# Fitting a nanobody to a PTS EIIB domain

The site posed a problem of mixed chemistry: acidic side chains, exposed backbone and a few nonpolar groups lay close together, largely on loops. A binder had to cover the nonpolar surface without stranding the polar groups beside it. The target was a PTS EIIB type-2 domain-containing protein from Eubacteriales.

Target sequence: MYKIMTICVNGVGTSIMAKKLVSNSISELGYNIKDIEIDETSFSKVETVSCDLLITTAGLGERIPDSVRSHIDVVTVVNMISGKEKMKEALKPYLEKAANDGLISKK

Starting nanobody (VHH): DVQLVESGGGVVQPGGSLRLSCVASGYTSDIRAMGWYRQAPGKEREKVAHINSRGSIEYADSAKGRFTISRDESKNTVYLQMNSLRPEDTAAYYCRALVGFGRLVYWGQGTLVTVSS

Folding the sequences together gives this model.
């Protein structure tokens, strides 16, 4: 499983919408969503997260410690709950790398 | 650490078949994907096939329709069934494992496949 964690500023409702946005963006890029796990985390827990890719906003992204960035790919987006084309653009290089490594497959 | 041992290589005539095996040992619980690569003399190593921990499979264009990757129930052994072999399939075949979130790559020592009349 390729594991994606999202960090949202505001509450449970935005995390559900963020998960849906990420999932739909991945599927539209042509990848099997069954190979991908999408969960949420909080910024306060970021130093203990284990995942392949961390998705957050630009403001929070600047605050991600170097200790995390050294072993986790971090991508920032303007909007975590809408803007599917921007989300696809941000995810594309990381999903291509994961597919090349054999972690995920095309539909 | 993970150790990978390939077997099943040999010499076969064009149109023939071979089945390669790769046995993973050591710290195998964190294997996230396994696959086959090959390197012909004077060429770069190229992907042949991958299988991930969910069972999703990818083939290189050169392998589609002729080669089949599979694995045993333990997920520690992967196979490459190679059918309709051609002289251009002549190469050293390497097993590759991707381990952990650090994406550590482990390689086997390789097994030689020679396709000639």
């Amino acid at each position: 499983m390729y594991k994606i964690m999202t960090i949202c500023v505001n509450g449970v409702g935005t995390s559900i919408m963020a998960k849906k946005l990420v999932s739909n963006s991945i599927s539209e890029l042509g990848y099997n969503i069954k190979d991908i796990e999408i969960d949420e985390t909080s910024f306060s827990k970021v130093e203990t997260v284990s995942c392949d890719l961390l998705i957050t906003t630009a403001g929070l992204g600047e605050r991600i410690p170097d200790s995390v960035r050294s072993h986790i790919d971090v991508v920032t987006v303007v909007n975590m709950i809408s803007g599917k084309e921007k989300m696809k653009e941000a995810l594309k290089p990381y999903l291509e790398k994961a597919a090349n490594d054999g972690l995920i497959s095309k539909k | 650490d993970v150790q990978l041992v390939e077997s099943g290589g040999g010499v076969v005539q064009p149109g023939g078949s071979l089945r390669l095996s790769c046995v993973a040992s050591g710290y195998t619980s964190d294997i996230r994907a396994m696959g086959w690569y090959r390197q012909a003399p004077g060429k770069e190593r190229e992907k042949v096939a991958h299988i991930n921990s969910r069972g999703s499979i990818e083939y290189a264009d050169s392998a589609k329709g002729r080669f089949t990757i599979s694995r045993d129930e333990s997920k520690n052994t992967v196979y490459l069934q190679m059918n309709s072999l051609r002289p251009e399939d002549t190469a050293a075949y390497y097993c590759r494992a991707l381990v952990g979130f650090g994406r550590l790559v482990y390689w086997g020592q390789g097994t030689l496949v020679t396709v000639s009349s």

All structures and changes in binding came from a computational model that assessed predicted interfaces, and none was measured. Residues were numbered sequentially along each chain, without an antibody scheme.

In the starting nanobody, R32 of CDR1 paired with target D52, while N52 and S56 of CDR2 hydrogen-bonded to target D35. In CDR3, R96 and R103 met target aspartates, and F101 lay against target K3 and S50 to D52. Each round applied script-chosen substitutions to the parent, the best nanobody so far.

## Round 1: A33V and R103K

With A33V and R103K, predicted affinity was higher, and this design became the parent. V33 kept alanine's contact with target G102 and also reached target L103. K103 traded arginine's salt bridges to target D52 and D73, and its packing on target L103, for a bridge to target D101, which binder R96 released. Valine's extra nonpolar surface may have helped, but neither substitution was tested alone.

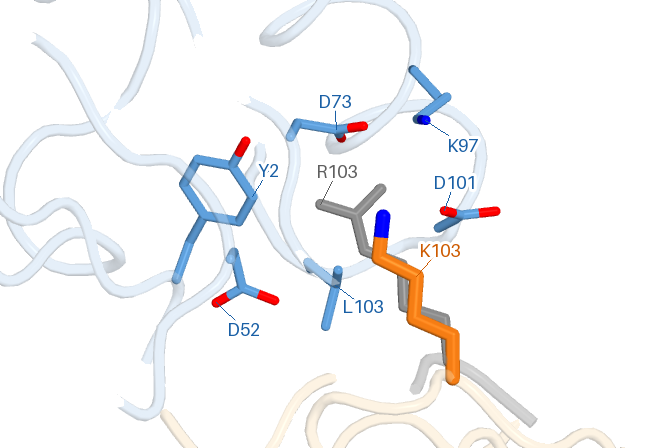
R103K, with the old side chain gray, the new one orange, and target residues including D52, D73 and D101 blue. Here and below, any dashes link polar atoms that lie close in one sampled model; the text goes by what most predictions agree on, which may be fewer bonds.

## Round 2: S53D and G102R

S53D and G102R strengthened the modelled interaction, and both were carried forward. D53 preserved the hydrogen bond to the backbone of target M1 and added packing there. R102 reached target H71, where glycine had made no lasting contact. These additions plausibly outweighed the loss of the bridge between binder K103 and target D101.

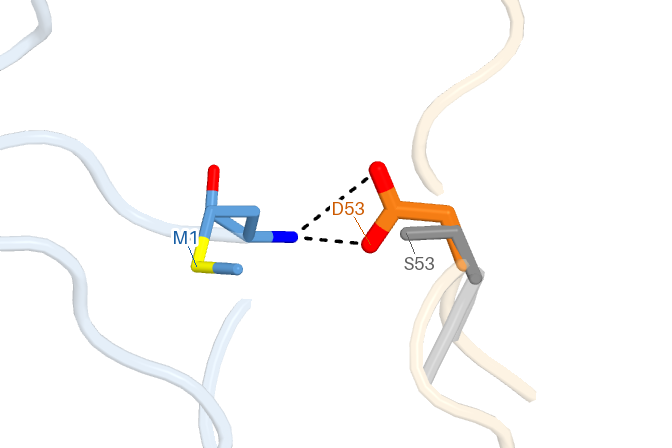
S53D beside target M1.

## Round 3: S56T, F101V and R102A

Computed binding went down with S56T, F101V and R102A, so the parent stayed. T56 retained the hydrogen bond to target D35 and added packing. However, V101 only grazed the target where phenylalanine had covered a broad patch, and A102 fell short of target H71. Shortening the CDR3 side chains was the likely cost.

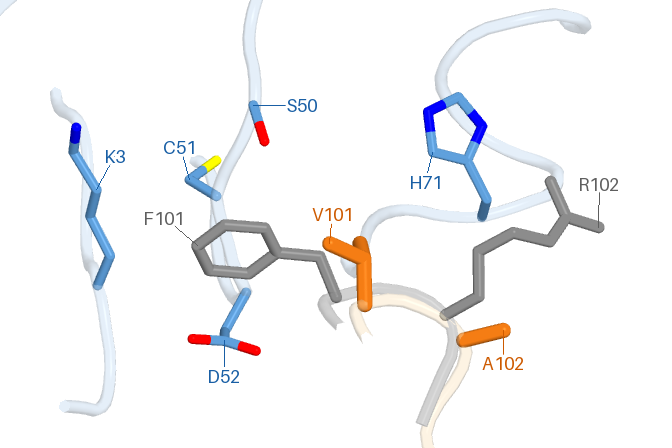
F101V and R102A near target K3, S50, C51, D52 and H71.

## Round 4: R54K and K103Y

R54K with K103Y gave much lower predicted affinity, and the pair was dropped. K54 still lay against target M1 but lacked arginine's hydrogen bond to the backbone of target K34. Y103 packed on target L103 and relieved a like-charge approach to target K97. Removing a positive charge near several target aspartates may have hurt, although the direct contacts hardly explained so large a fall.

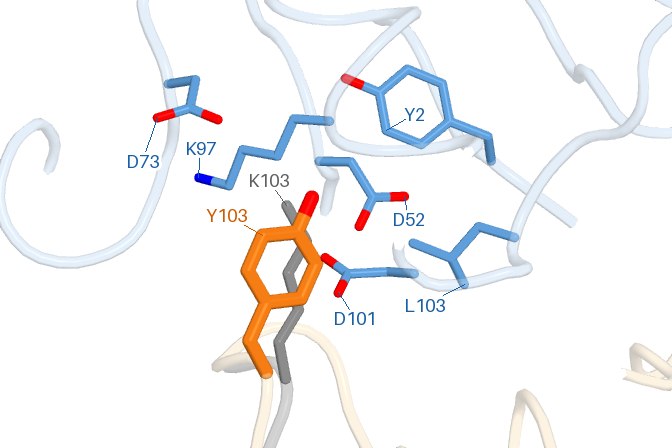
K103Y among target D52, D73, K97, D101 and L103.

## Round 5: L98F and F101L

After L98F and F101L, the modelled interaction was weaker, and the parent was kept. F98 added target D101 to its contact with target L103. L101 held on to target S50 and C51 but lost K3 and D52, suggesting that the branched leucine covered this patch less well than the ring.

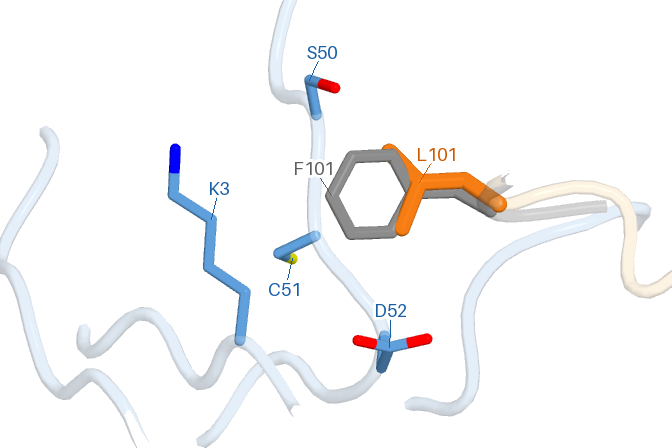
F101L with target K3, S50, C51 and D52.

## Round 6: N52H and R102Y

N52H and R102Y lowered predicted affinity and were set aside. H52 still hydrogen-bonded to target D35 and gained packing, but gave up asparagine's bond to the backbone of target L103. Nearby, binder R54 lost its bond to target K34. Y102 touched target H71 as arginine had, so the disturbed CDR2 bonds or the missing charge could have been responsible.

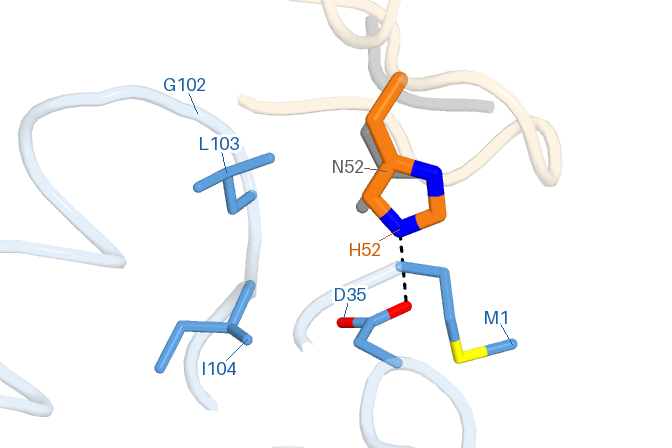
N52H near target D35, G102, L103 and I104.

## Round 7: D53V and L98F

Combining D53V with L98F sent computed binding sharply down, leaving the parent in place. V53 lost the backbone hydrogen bond to target M1 and scarcely reached that residue, while F98 again met target D101 and L103. Valine's side chain cannot hydrogen-bond, which offered one explanation, but the bulkier F98 could have shared the blame.

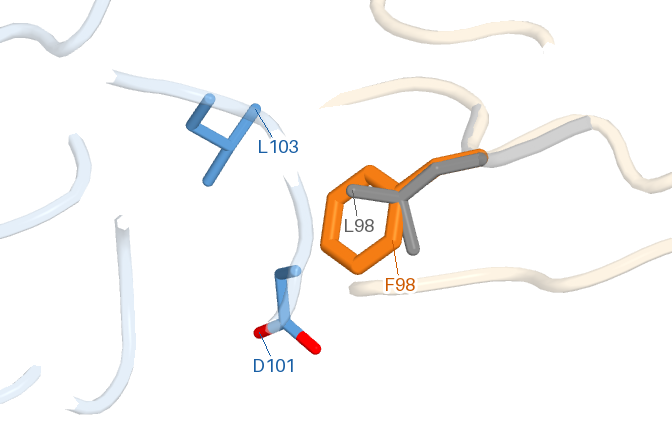
L98F beside target D101 and L103.

## Round 8: R32F and V33F

Predicted affinity was far lower with R32F and V33F, and neither was retained. The variant could not be placed reliably on the target, so its contacts were unknown. In the parent, R32 had bonded to the backbone of target M1, paired with target D52 and rested on target L103. Phenylalanine could supply neither polar interaction, and adjacent rings may also have crowded the site.

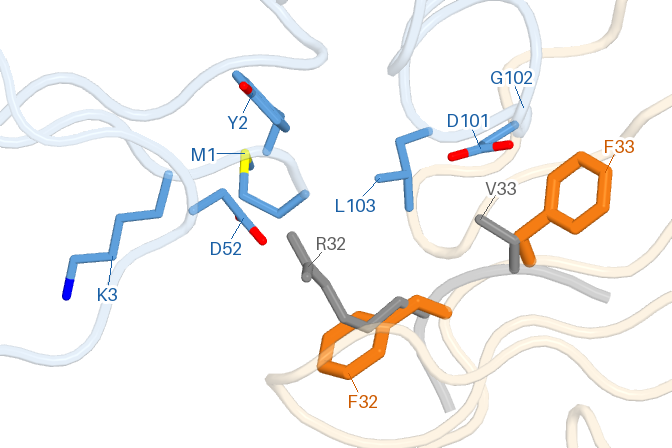
R32F and V33F with target M1, D52, G102 and L103.

## Round 9: R54Y and R102K

R54Y and R102K made the modelled interaction weaker, so the parent stood. K102 maintained the contact with target H71. Y54 hydrogen-bonded to target D35 and the backbone of target L103, the very partners that binder N52 now lost, and binder D53 lost its bond to target M1. Tyrosine appeared to displace an existing network more than add to it.

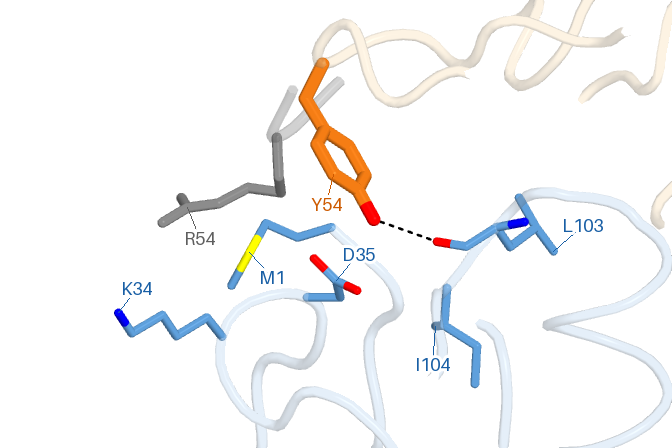
R54Y near target M1, K34, D35 and L103.

## Round 10: R32I and E58W

With R32I and E58W, computed binding fell steeply, and the variant was discarded. I32 only brushed target L103, without arginine's links to target M1 and D52. W58 found no stable partner, though glutamate had itself been marginal. Binder N52 and D53 also lost their original hydrogen bonds. The missing arginine seemed the likelier cause, given how much it had contacted.

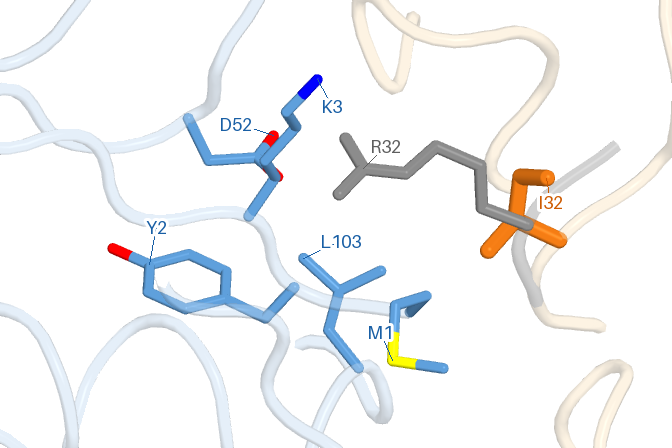
R32I among target M1, D52 and L103.

## Round 11: R32H, V33N and F101H

R32H, V33N and F101H greatly weakened the modelled interaction and were not adopted. H32 kept only the packing on target L103. N33 gained a backbone hydrogen bond to target G102 but left target L103, and H101 merely skimmed target S50 and D52. A large loss again accompanied replacement of R32, consistent with a need for its reach and charge.

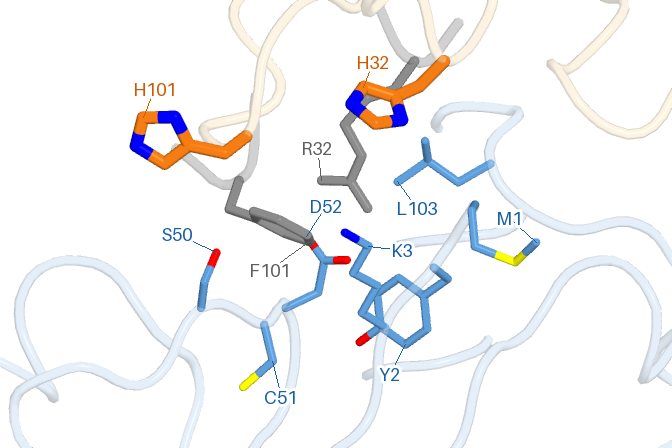
F101H and R32H near target M1, S50, C51, D52 and L103.

## Round 12: D53V and K103F

The pairing of D53V and K103F had much lower predicted affinity than the parent, which remained. V53 again gave up the hydrogen bond to target M1. F103 settled against target L103, as tyrosine had, and binder R96 regained its bridge to target D101. Those gains apparently could not offset the lost bond and the charges removed.

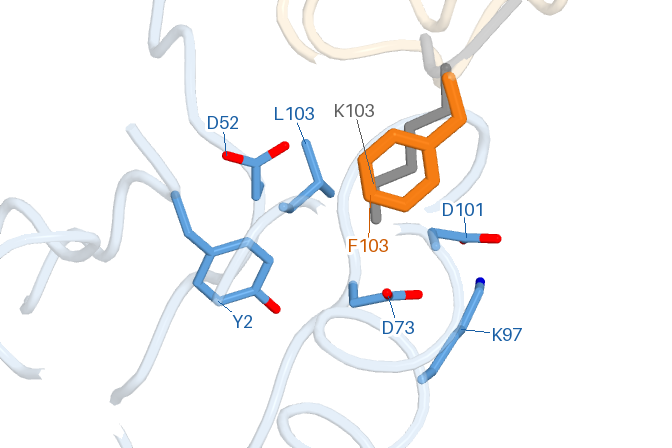
K103F with target D52, D73, K97, D101 and L103.

## Round 13: N52I and E58A

N52I and E58A brought computed binding down and were left behind. I52 packed against target D35, L103 and I104 in place of asparagine's hydrogen bonds, and binder D53 came away from target M1. A58 was peripheral, as glutamate had been. Covering a target carboxylate with a nonpolar side chain probably carried a penalty.

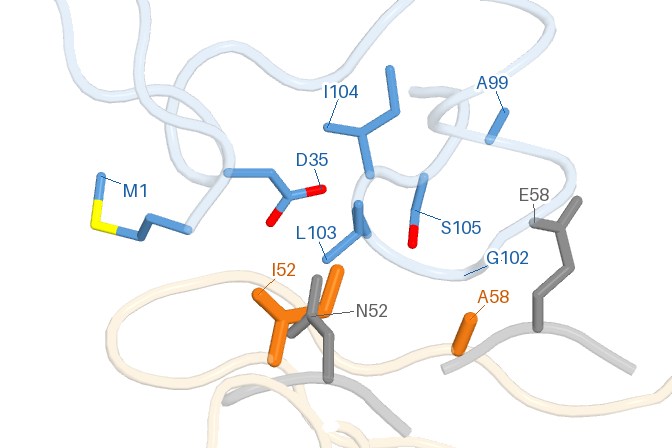
N52I and E58A near target D35, L103, I104 and S105.

## Round 14: R54V, F101M and L104I

R54V, F101M and L104I brought computed binding up, giving a new parent. V54 packed on target D35 instead of reaching target M1 and K34. M101 covered target C51 and D52, and binder I104, like leucine before it, made no persistent contact.

Elsewhere, binder E58 engaged target S105 and the backbone of target K106, and binder R96 bridged to target D101. Binder K103, no longer close to target K97, now paired with target D52. The benefit may have come through these indirect adjustments, but no single substitution could be credited.

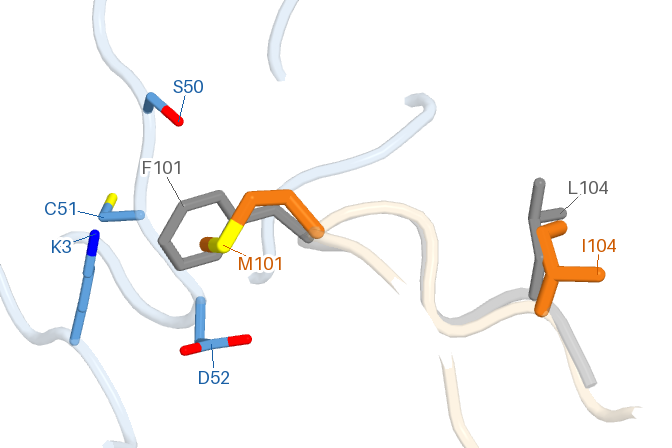
F101M and L104I with target K3, S50, C51 and D52.

## Round 15: H50R, E58D and R96L

H50R, E58D and R96L left predicted affinity about the same, and the parent was retained. R50 added hydrogen bonds to the backbone of target A99 and N100. The shorter D58 lost target S105 and K106, while L96 lost target D101. Gains and losses may have cancelled, and the R96 salt bridge seemed dispensable in this combination.

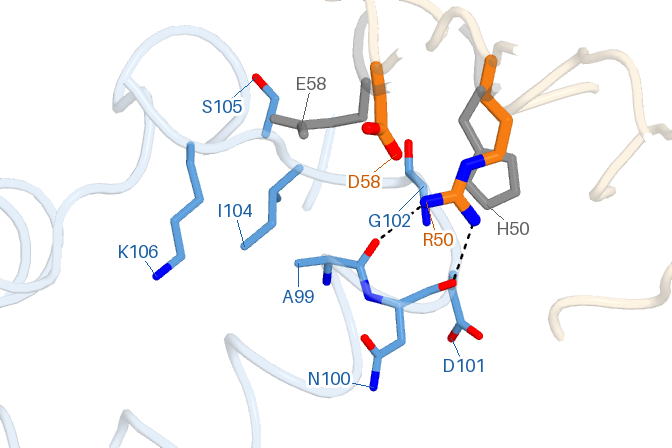
H50R and E58D beside target A99, N100, G102, S105 and K106.

## Round 16: D53V, E58I and M101K

The modelled interaction weakened with D53V, E58I and M101K, and none was kept. V53 once more lacked the bond to target M1. I58 packed on target G102 and S105 but could not bond to target K106. K101 slipped off target C51 and D52, and binder R102 left target H71. Any of these losses could have contributed.

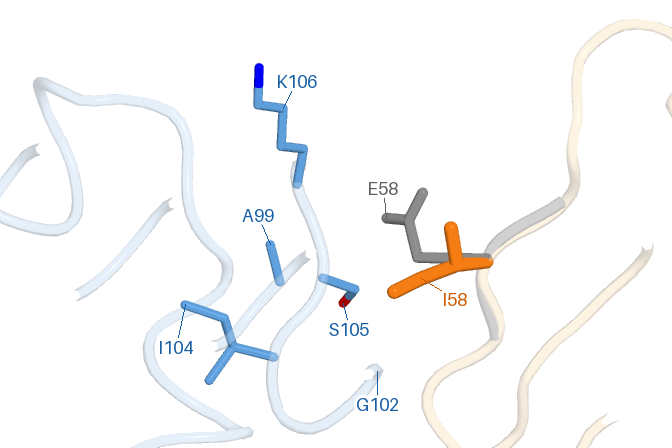
E58I near target G102, S105 and K106.

## Round 17: D53R, S56I and K103D

D53R, S56I and K103D drove predicted affinity much lower, so the parent was unchanged. R53 lost touch with target M1, and I56 replaced the hydrogen bond to target D35 with packing. Where lysine had formed a salt bridge, D103 put a negative charge beside target D52 and D101. Repulsion probably compounded the lost hydrogen bonds.

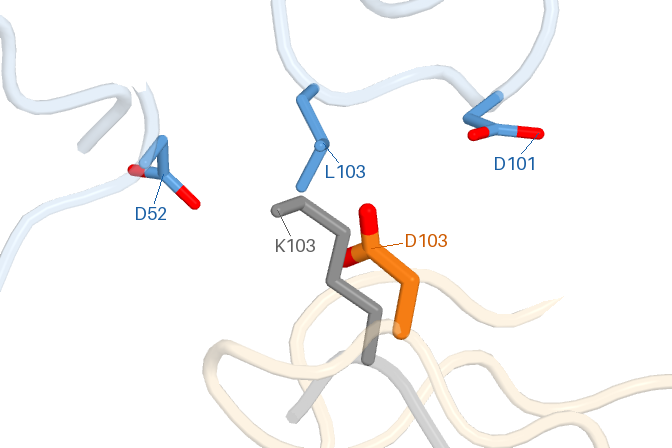
K103D beside target D52, D101 and L103.

## Round 18: V33H and R96H

Computed binding dropped a long way with V33H and R96H, and both were rejected. H33 touched target G102 but not L103, H96 lost target D101, and binder M101 lost target D52. Since R96 had been replaced without net cost in round 15, histidine at 33 was a suspect, although R50 may have compensated in that earlier variant.

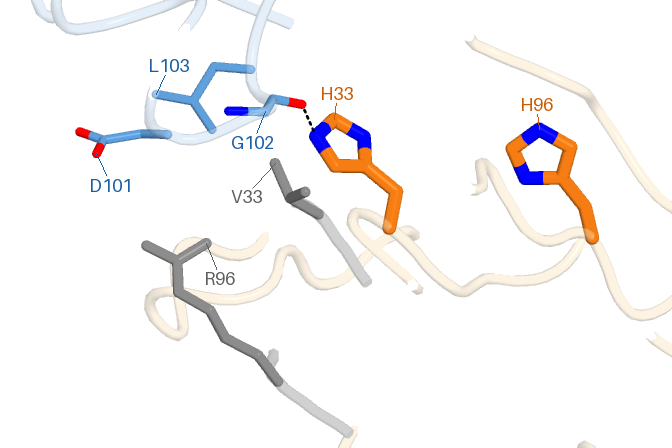
V33H and R96H with target D101, G102 and L103.

## Round 19: V54S and S56D

V54S and S56D produced a weaker modelled interaction and were not carried forward. S54 made only glancing contact where valine had packed on target D35. D56 turned a hydrogen bond to that aspartate into a like-charge encounter, and binder N52 lost its bond to it too. Binder E58 also released target S105 and K106. Repulsion plausibly unsettled CDR2.

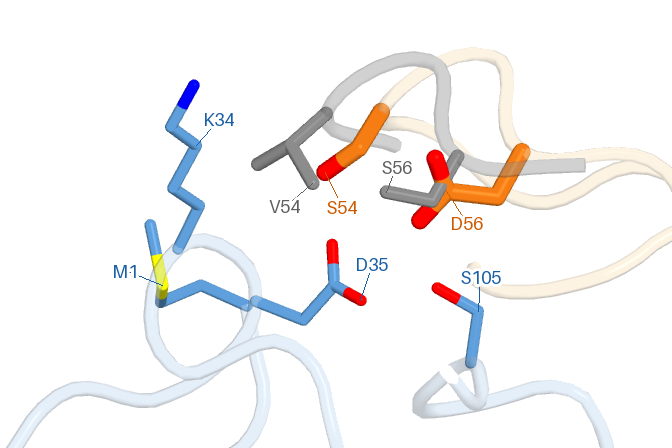
S56D and V54S near target M1, K34, D35 and S105.

## The resulting design

The best design came from round 14. It carried A33V, S53D, R54V, F101M, G102R, R103K and L104I, had a confidently modelled interface, and showed far higher predicted affinity than the start.

Final nanobody: DVQLVESGGGVVQPGGSLRLSCVASGYTSDIRVMGWYRQAPGKEREKVAHINDVGSIEYADSAKGRFTISRDESKNTVYLQMNSLRPEDTAAYYCRALVGMRKIVYWGQGTLVTVSS

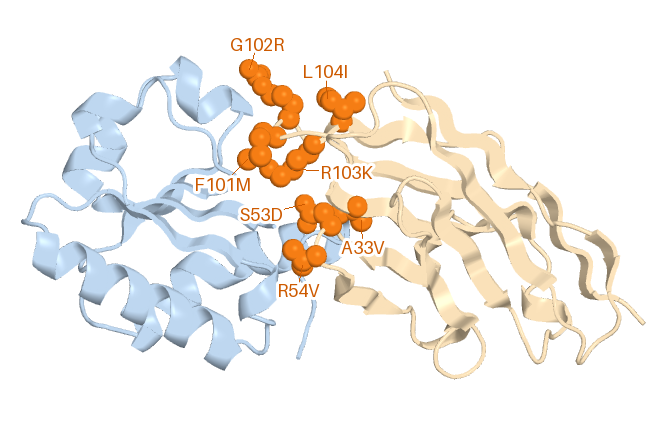
The whole final complex, with the target pale blue, the binder pale orange, and side chains that differ from the start as orange spheres.

## What this target wants from a binder

Because substitutions always came in groups, preferences at single positions remained inferences. The predictions favored positive charge facing the acidic patch around target D52, supplied by binder R32 and K103. Every variant that removed either charge fared much worse. Beside them, binder V33 and L98 offered modest nonpolar surfaces to target L103.

In CDR2, the predictions favored compact hydrogen-bonding residues: N52 and S56 toward target D35, and D53 toward the backbone of target M1. Valine was accommodated at 54, and glutamate at 58 reached the target's tail. In CDR3, methionine or phenylalanine at 101 covered target C51 and D52, and R102 reached target H71. Binder R96 paired with target D101 but appeared replaceable when other bonds were added.

The predictions argued against acidic residues at binder 56 or 103, rings at 33 or 98, and residues at 101 that withdrew from the target. They also consistently disfavored designs that swapped the hydrogen bonds at binder 52, 53 or 56 for nonpolar side chains.